# A nanobody against a bacterial antibiotic biosynthesis monooxygenase

Target, a bacterial antibiotic biosynthesis monooxygenase: MNAHKVIIAGWFTVDPSKRDEVVKAHEDLVKRARQTPGCLDLAITADPVDPARINNFEFWQSEEDLQSFRAVANPPKQITPMLRVEMLKHEIDKSGPPF

Starting nanobody, numbered sequentially along the chain: QVQLVESGGGLVQPGGSLRLSCAASGFTFSDYEMNWVRQPPGKGLEWVSAIDESGSDTYYADSVEGRFTIIRDNDKKMVYLQMTSLKTEDTAVYYCARVVEVEFAYFNKLVEPEGQGTQVTVSS

Predicted structure:
Amino acid sequence: MNAHKVIIAGWFTVDPSKRDEVVKAHEDLVKRARQTPGCLDLAITADPVDPARINNFEFWQSEEDLQSFRAVANPPKQITPMLRVEMLKHEIDKSGPPF
Amino acid sequence: QVQLVESGGGLVQPGGSLRLSCAASGFTFSDYEMNWVRQPPGKGLEWVSAIDESGSDTYYADSVEGRFTIIRDNDKKMVYLQMTSLKTEDTAVYYCARVVEVEFAYFNKLVEPEGQGTQVTVSS
Repeated sequence: MNAHKVIIAGWFTVDPSKRDEVVKAHEDLVKRARQTPGCLDLAITADPVDPARINNFEFWQSEEDLQSFRAVANPPKQITPMLRVEMLKHEIDKSGPPF
Repeated sequence: QVQLVESGGGLVQPGGSLRLSCAASGFTFSDYEMNWVRQPPGKGLEWVSAIDESGSDTYYADSVEGRFTIIRDNDKKMVYLQMTSLKTEDTAVYYCARVVEVEFAYFNKLVEPEGQGTQVTVSS
């Protein structure tokens, strides 16, 4: 049985006056995720072009690892709602060097 | 079925006034914080204003503070946006929306526009 690696990738927007505060509030979650077994990478980052946009990238060894972390993630209190969300889950057959 | 129906948009000159209306049905209106958001031509949604469930706390984007007023009437299940001193940059489709709780990655509050919106055009 092959468990596929999983990527969650996309973006969402918030009130641009709050965007950097939202990104900063997630520093601890990102640190905890990167120390979690099965997390290959996780980033929640401000978009360099759109001042309302936050980019989300997660790379997990398996769906089970992703769900296990989400159950205990304890995200910061959300100070402003998302206005638009474009997010996809990708199941990955193979990963390796880009070249 | 959740329905939010926006109305009251139109063509106005800079400095003019409009009042937008939003009629809500299909949910317990008084349980939800309500928002106005807008979509300018060729751009994404921008947050404009919010009002809490009771109508006592109101919030505004910096760009509209002092010019726009959000009001709700829980008996009539209506939200309004009174706009004054309109500027060309206020040109957009305006939507009312409730804030819903979703589980989506590590964020759980989403503004959910449901209606078709109402066009506001500010031009000389």

Every structure here, and every verdict on whether a change helps, harms or preserves binding, comes from computation rather than measurement.

## The CDR3 loop

Problem: With the starting nanobody as the baseline, what does Leu110Val do in CDR3, its third binding loop?

Solution: It is predicted to weaken binding. Leu110 rests against target Met82, and valine keeps that contact while adding target Val85. The contacts alone do not explain the loss, though a shorter side chain that branches beside the backbone may fit less snugly.

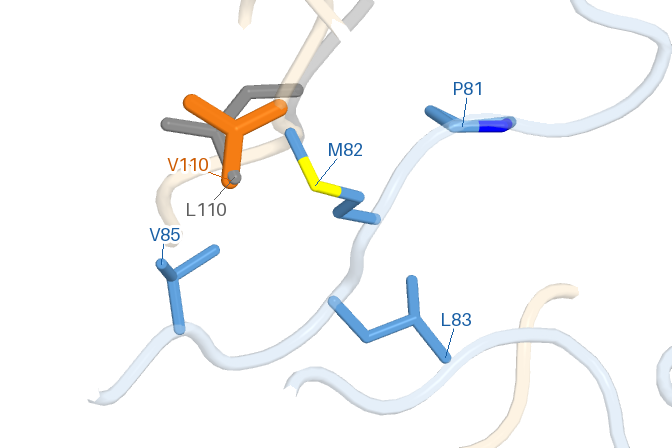
Leu110Val, with the old side chain in gray, the new one in orange, and target Pro81, Met82, Leu83 and Val85 in blue. Throughout, dashed lines are the polar contacts of just the one model drawn; the text goes by what most predictions agree on, which may be fewer bonds.

Problem: How does the loop respond to Tyr106Pro?

Solution: This variant is predicted to bind worse. Tyr106 lies against target Leu29, Leu42, Phe69 and Ala73 and hydrogen-bonds to target Glu58. Proline trades these for contact with target Ile44 and a backbone hydrogen bond to target His26, while binder Asn108 loses its bond to target Gln78. Gains elsewhere, including a salt bridge from binder Asp62 to target Lys18, apparently cannot replace the tyrosine.

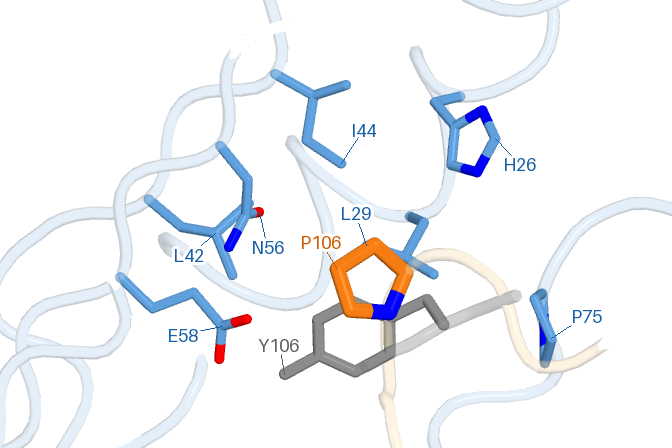
Tyr106Pro among target His26, Leu29, Leu42, Ile44 and Glu58.

Problem: What happens when Lys109Leu removes a positive charge?

Solution: The change is predicted to be neutral, and the baseline stands. Both residues touch target Gln78 and form backbone hydrogen bonds with target Gln78 and Met82; leucine also reaches target Pro81. This position seems to work largely through its backbone, with little need for the charge.

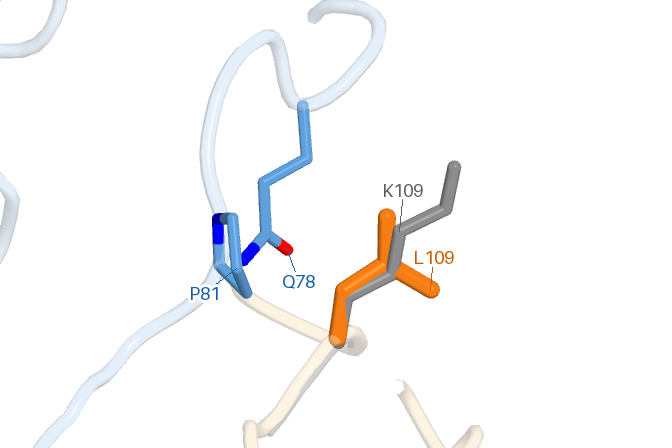
Lys109Leu beside target Gln78 and Pro81.

Problem: What comes of replacing a methyl group with an aromatic side chain in Ala105Tyr?

Solution: The calculation shows no clear preference, so alanine stays. Ala105 only grazes target Glu58 and Arg70, whereas tyrosine settles against that arginine. Aromatic rings often pair well with arginine, but here the added contact brings no evident advantage.

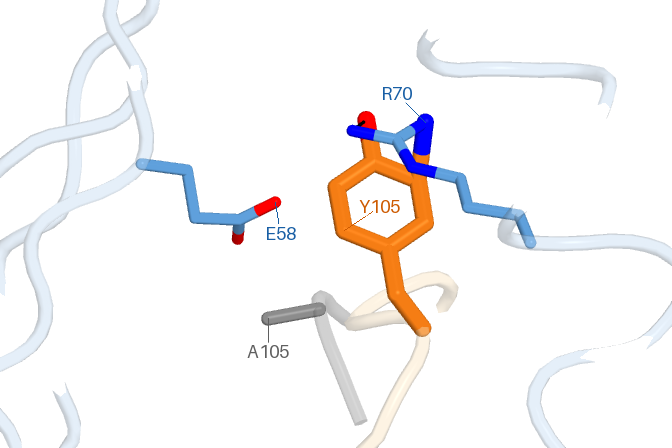
Ala105Tyr near target Glu58 and Arg70.

Problem: Does Leu110Ile, an exchange between isomers, make a difference?

Solution: Yes, it is disfavored by the calculation. Both side chains contact target Met82, and they are alike in size and hydrophobicity. Isoleucine, like valine, branches at the beta carbon, which suggests that shape matters at this position.

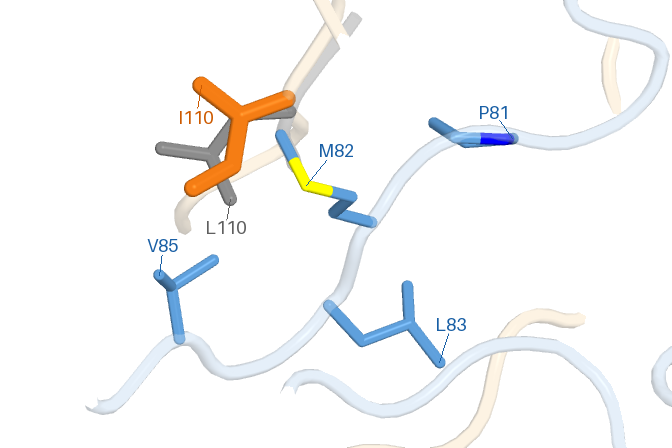
Leu110Ile with target Pro81, Met82, Leu83 and Val85.

Problem: One residue along, how does Val111Tyr fare?

Solution: It is predicted to be strongly deleterious. Val111 sits against target Pro81 and shares a backbone hydrogen bond with target Met82. With tyrosine, the nanobody cannot be placed reliably on the target, so its contacts are unknown. Plausibly, a large ring has no room where the backbones run so close.

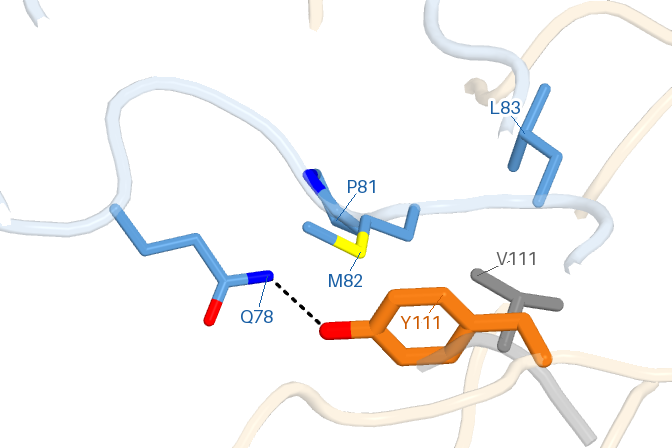
Val111Tyr with target Gln78, Pro81, Met82 and Leu83.

Problem: What is the effect of a short amide side chain, introduced by Lys109Asn?

Solution: This variant is predicted to bind better and becomes the baseline. Asn109 preserves the contact with target Gln78 and the backbone bonds to target Gln78 and Met82. The gains lie elsewhere: binder Glu46 meets target Pro16, the backbone of binder Trp47 bonds to target Asp15, and binder Phe107 reaches target Val22. Asparagine may favor a loop shape that seats the whole nanobody better.

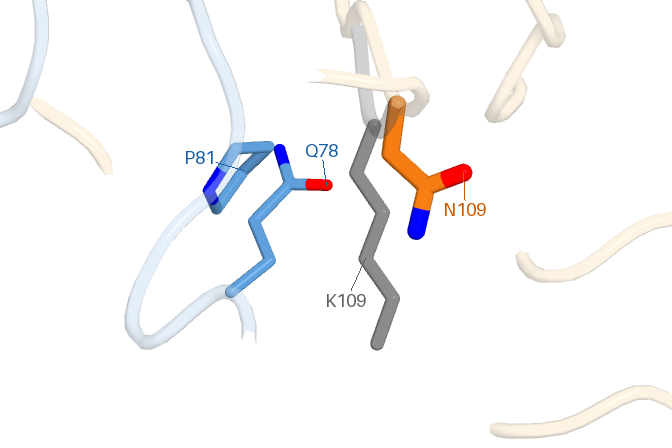
Lys109Asn beside target Gln78 and Pro81.

## The middle of CDR3

Problem: On this baseline, what does Ala105Phe do?

Solution: The calculation disfavors it. Ala105 now touches target Phe12 and Asn56. Phenylalanine keeps the former and exchanges the latter for target Met87, while the backbone of binder Phe104 gains a bond to target Arg70. These contacts offer no clear cause, and since tyrosine is tolerated on the earlier baseline, bulk alone is a doubtful explanation.

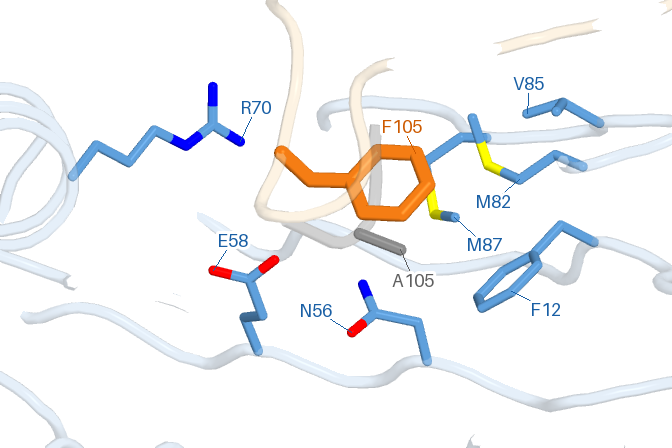
Ala105Phe among target Phe12, Asn56, Arg70 and Met87.

Problem: How does the interface take an acidic residue, as in Tyr106Glu?

Solution: Binding is predicted to weaken sharply. Tyr106 contacts target Leu29, Leu42, Phe69, Arg70 and Ala73 and bonds to target Glu58, but glutamate finds no lasting partner. Binder Glu46, Trp47 and Phe107 lose contacts too. A carboxylate probably suits neither the hydrophobic surroundings nor the like charge of target Glu58.

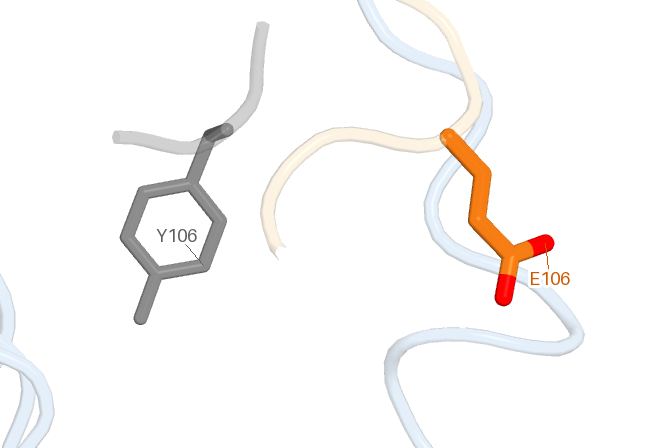
Tyr106Glu, with the old binder laid onto the new pose and no target residue close enough to draw.

Problem: And what of a purely hydrophobic replacement, Tyr106Ile?

Solution: This variant is predicted to bind far worse. No trustworthy arrangement of the complex emerges, so there are no new contacts to compare. Isoleucine lacks both the ring's reach and the hydroxyl that can bond to target Glu58. Together with proline and glutamate, it suggests that this site rewards tyrosine's combination of a broad nonpolar surface and a polar tip.

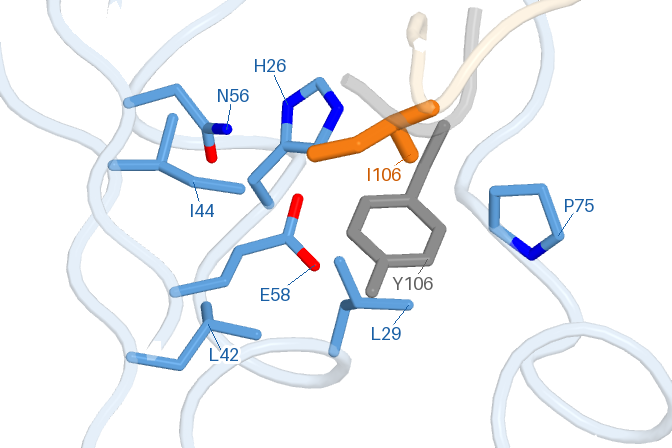
Tyr106Ile among target Leu29, Leu42, Ile44 and Glu58.

Problem: Next door, what follows from Phe107Ile?

Solution: The change is predicted to be deleterious. Phe107 nestles among target Phe12, Val22, His26, Gln78 and Met82. Isoleucine retains these partners except target Val22, while binder Leu110 picks up target Val85. The smaller side chain probably fills the pocket less fully and gives up aromatic interactions with target Phe12 and His26.

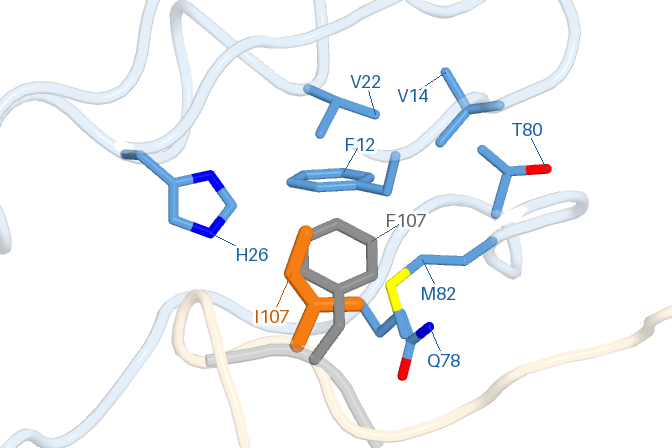
Phe107Ile among target Phe12, Val22, His26, Gln78 and Met82.

## The flanks of CDR3

Problem: At the C-terminal end of the loop, how does Pro113Leu fare?

Solution: It is strongly disfavored by the calculation. Pro113 merely brushes target Leu83, and leucine holds no consistent contact. Farther away, binder Trp47 loses its bond to target Asp15, binder Phe107 trades target Val22 and Gln78 for Ile44, and binder Val111 gains target Leu83. The harm therefore looks indirect, as though leucine in particular shifts how the loop sits.

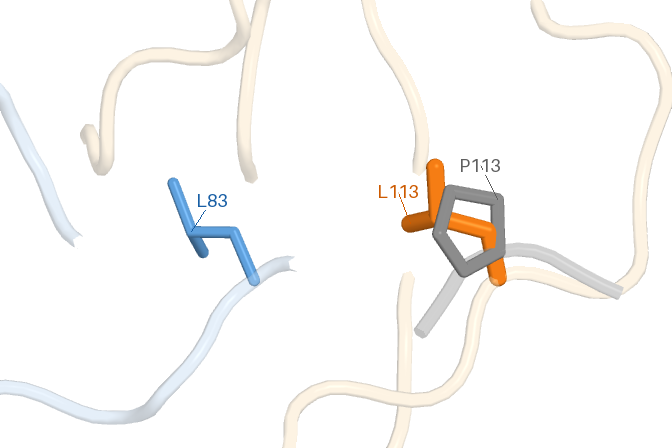
Pro113Leu near target Leu83.

Problem: What happens when Glu112Tyr swaps an acid for a ring?

Solution: The variant is predicted to bind much worse. Glu112 makes only glancing contact with target Leu83, yet with tyrosine the modelled placement of the nanobody becomes uncertain. So faint a contact does not account for so large an effect; the ring may disturb the loop's conformation.

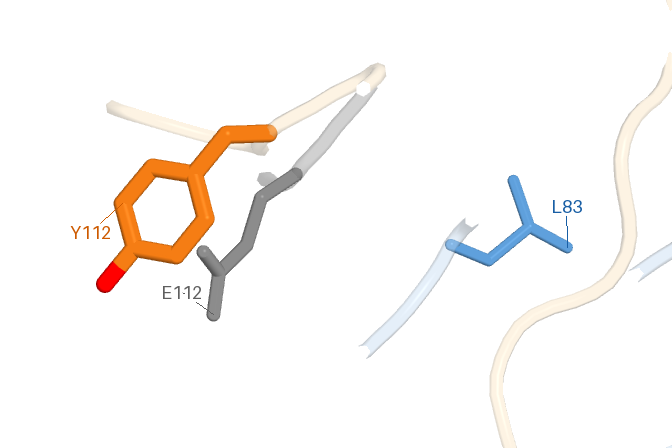
Glu112Tyr near target Leu83.

Problem: What does the added hydroxyl of Phe104Tyr do?

Solution: The change is predicted to be beneficial and joins Lys109Asn in the baseline. Phe104 lies on target Met82, Val85 and Met87, of which tyrosine keeps only Val85. Binder Phe107 gains target Pro76, while binder Glu46 and Trp47 lose target Pro16 and Pro81, respectively. The contacts leave the benefit unexplained, and no hydrogen bond from the hydroxyl to the target appears.

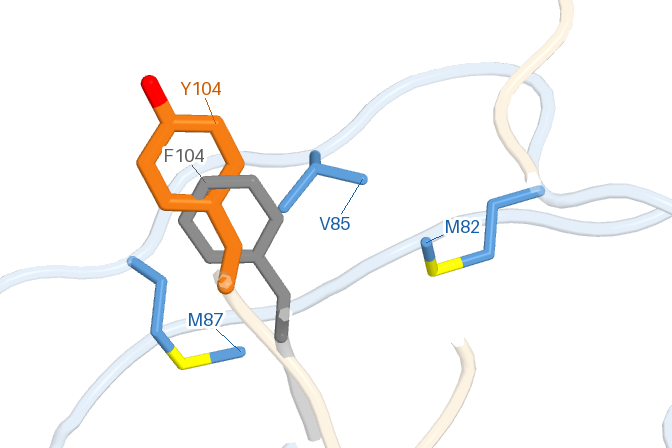
Phe104Tyr with target Met82, Val85 and Met87.

Problem: How does trimming a side chain with Val111Ala turn out?

Solution: It is predicted to strengthen binding and is carried into the baseline. Alanine keeps valine's contact with target Pro81 and its backbone bond with target Met82. In the nanobody's framework, Val37 now meets target Leu83, and binder Glu46 and Trp47 regain target Pro16 and Pro81. A small residue may let the surfaces approach more closely, which would also fit the result with tyrosine here.

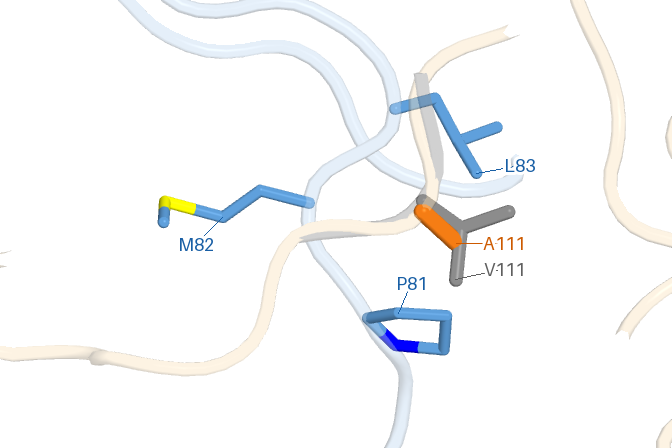
Val111Ala beside target Pro81, Met82 and Leu83.

Problem: What does a flexible, unbranched side chain do in Pro113Met?

Solution: Predicted binding is about the same, so proline is retained. Both residues skim target Leu83, and methionine also comes lightly against target Arg84. Binder Glu112 loses the contact with target Leu83 and the salt bridge with target Arg84 that it makes in this baseline. Proline thus seems dispensable, although methionine and leucine are tried on different baselines and cannot be compared cleanly.

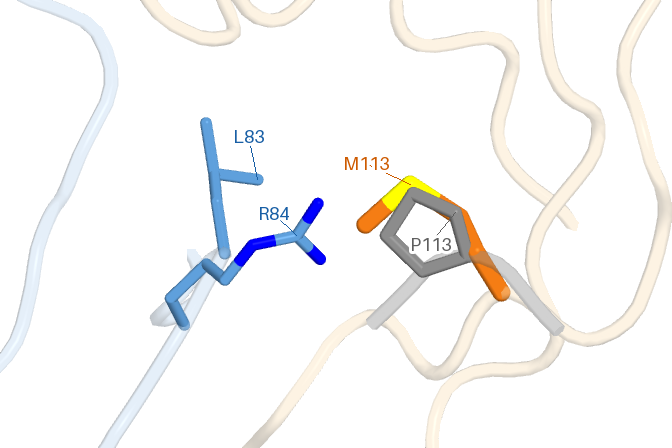
Pro113Met near target Leu83 and Arg84.

## CDR2 and the strand-facing side of CDR3

Problem: Over at the edge of CDR2, what is the effect of Thr58Lys?

Solution: It is predicted to be neutral and is not adopted. Neither threonine nor lysine stays in contact with the target, so the added charge presumably has no partner to attract or repel.

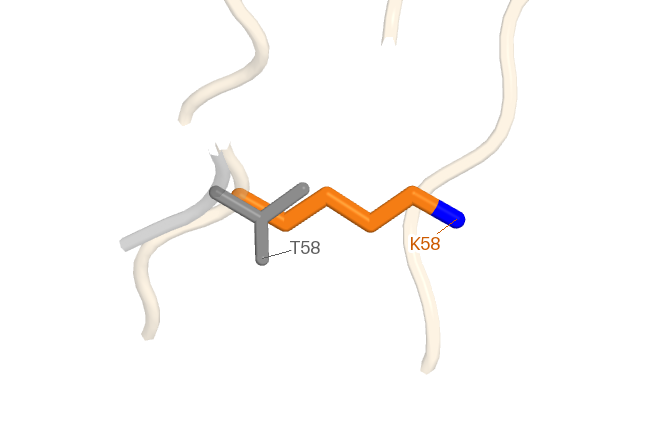
Thr58Lys, with no target residue near enough to be shown.

Problem: Back in CDR3, how does the small, polar side chain of Leu110Thr fare?

Solution: The calculation disfavors this variant. Leu110 by now spans target Met82, Leu83, Arg84 and Val85, whereas threonine reaches only the methionine. Binder Ala105 loses target Phe12 and Arg70, binder Phe107 trades target Pro76 for Ile44, and binder Glu112 gains a hydrogen bond to the backbone of target Val85. Threonine is beta-branched like valine and isoleucine, supporting the inference that leucine's shape suits this strand.

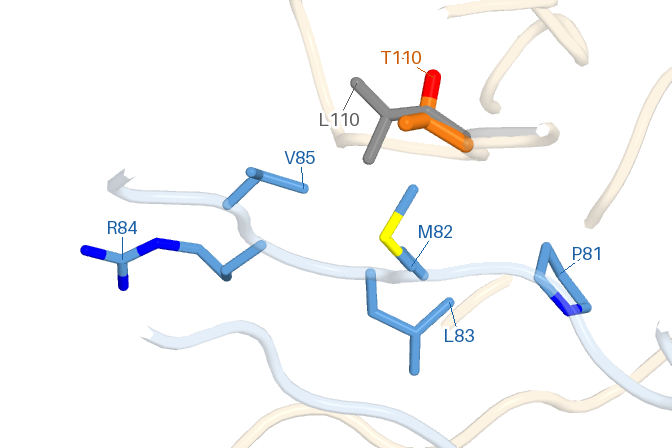
Leu110Thr along target Pro81, Met82, Leu83, Arg84 and Val85.

## The whole interface

The best design combines Phe104Tyr, Lys109Asn and Val111Ala. It is predicted to bind far better than the starting nanobody, and its interface is modelled with confidence.

Its sequence: QVQLVESGGGLVQPGGSLRLSCAASGFTFSDYEMNWVRQPPGKGLEWVSAIDESGSDTYYADSVEGRFTIIRDNDKKMVYLQMTSLKTEDTAVYYCARVVEVEYAYFNNLAEPEGQGTQVTVSS

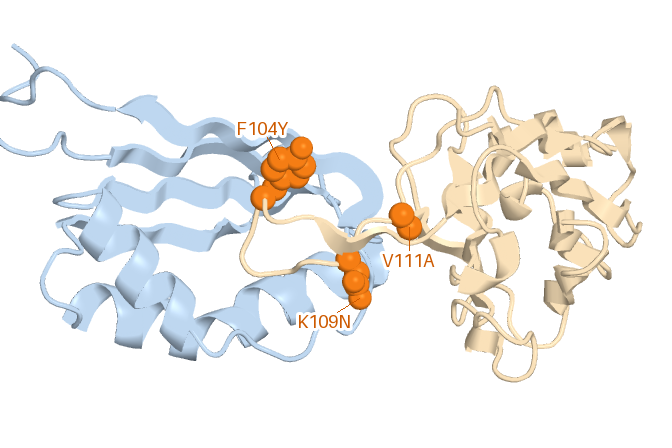
The final complex, with the target in pale blue, the binder in pale orange and the side chains that differ from the start as orange spheres.

What does this target want from a binder? The predictions favor aromatic anchors in the middle of CDR3. Binder Tyr106 occupies a largely hydrophobic site while hydrogen-bonding to target Glu58, and binder Phe107 fills the pocket around target Phe12, Val22 and His26. Nearby, tyrosine is preferred to phenylalanine at binder position 104, and alanine suffices at 105.

The next stretch of the binder uses its backbone to hold target Gln78 and Met82, through positions 108, 109 and 111. Here the calculation favors asparagine at 109, leucine at 110 to lie along the target's strand, and a small alanine at 111. The nanobody's framework extends the interface through Val37, Leu45, Glu46 and Trp47.

The predictions argue against removing the rings at binder positions 106 and 107, placing phenylalanine at 105, beta-branching at 110 or adding bulk at 111. They also warn against tyrosine at 112 and leucine at 113, where even a residue that hardly meets the target can be costly to change.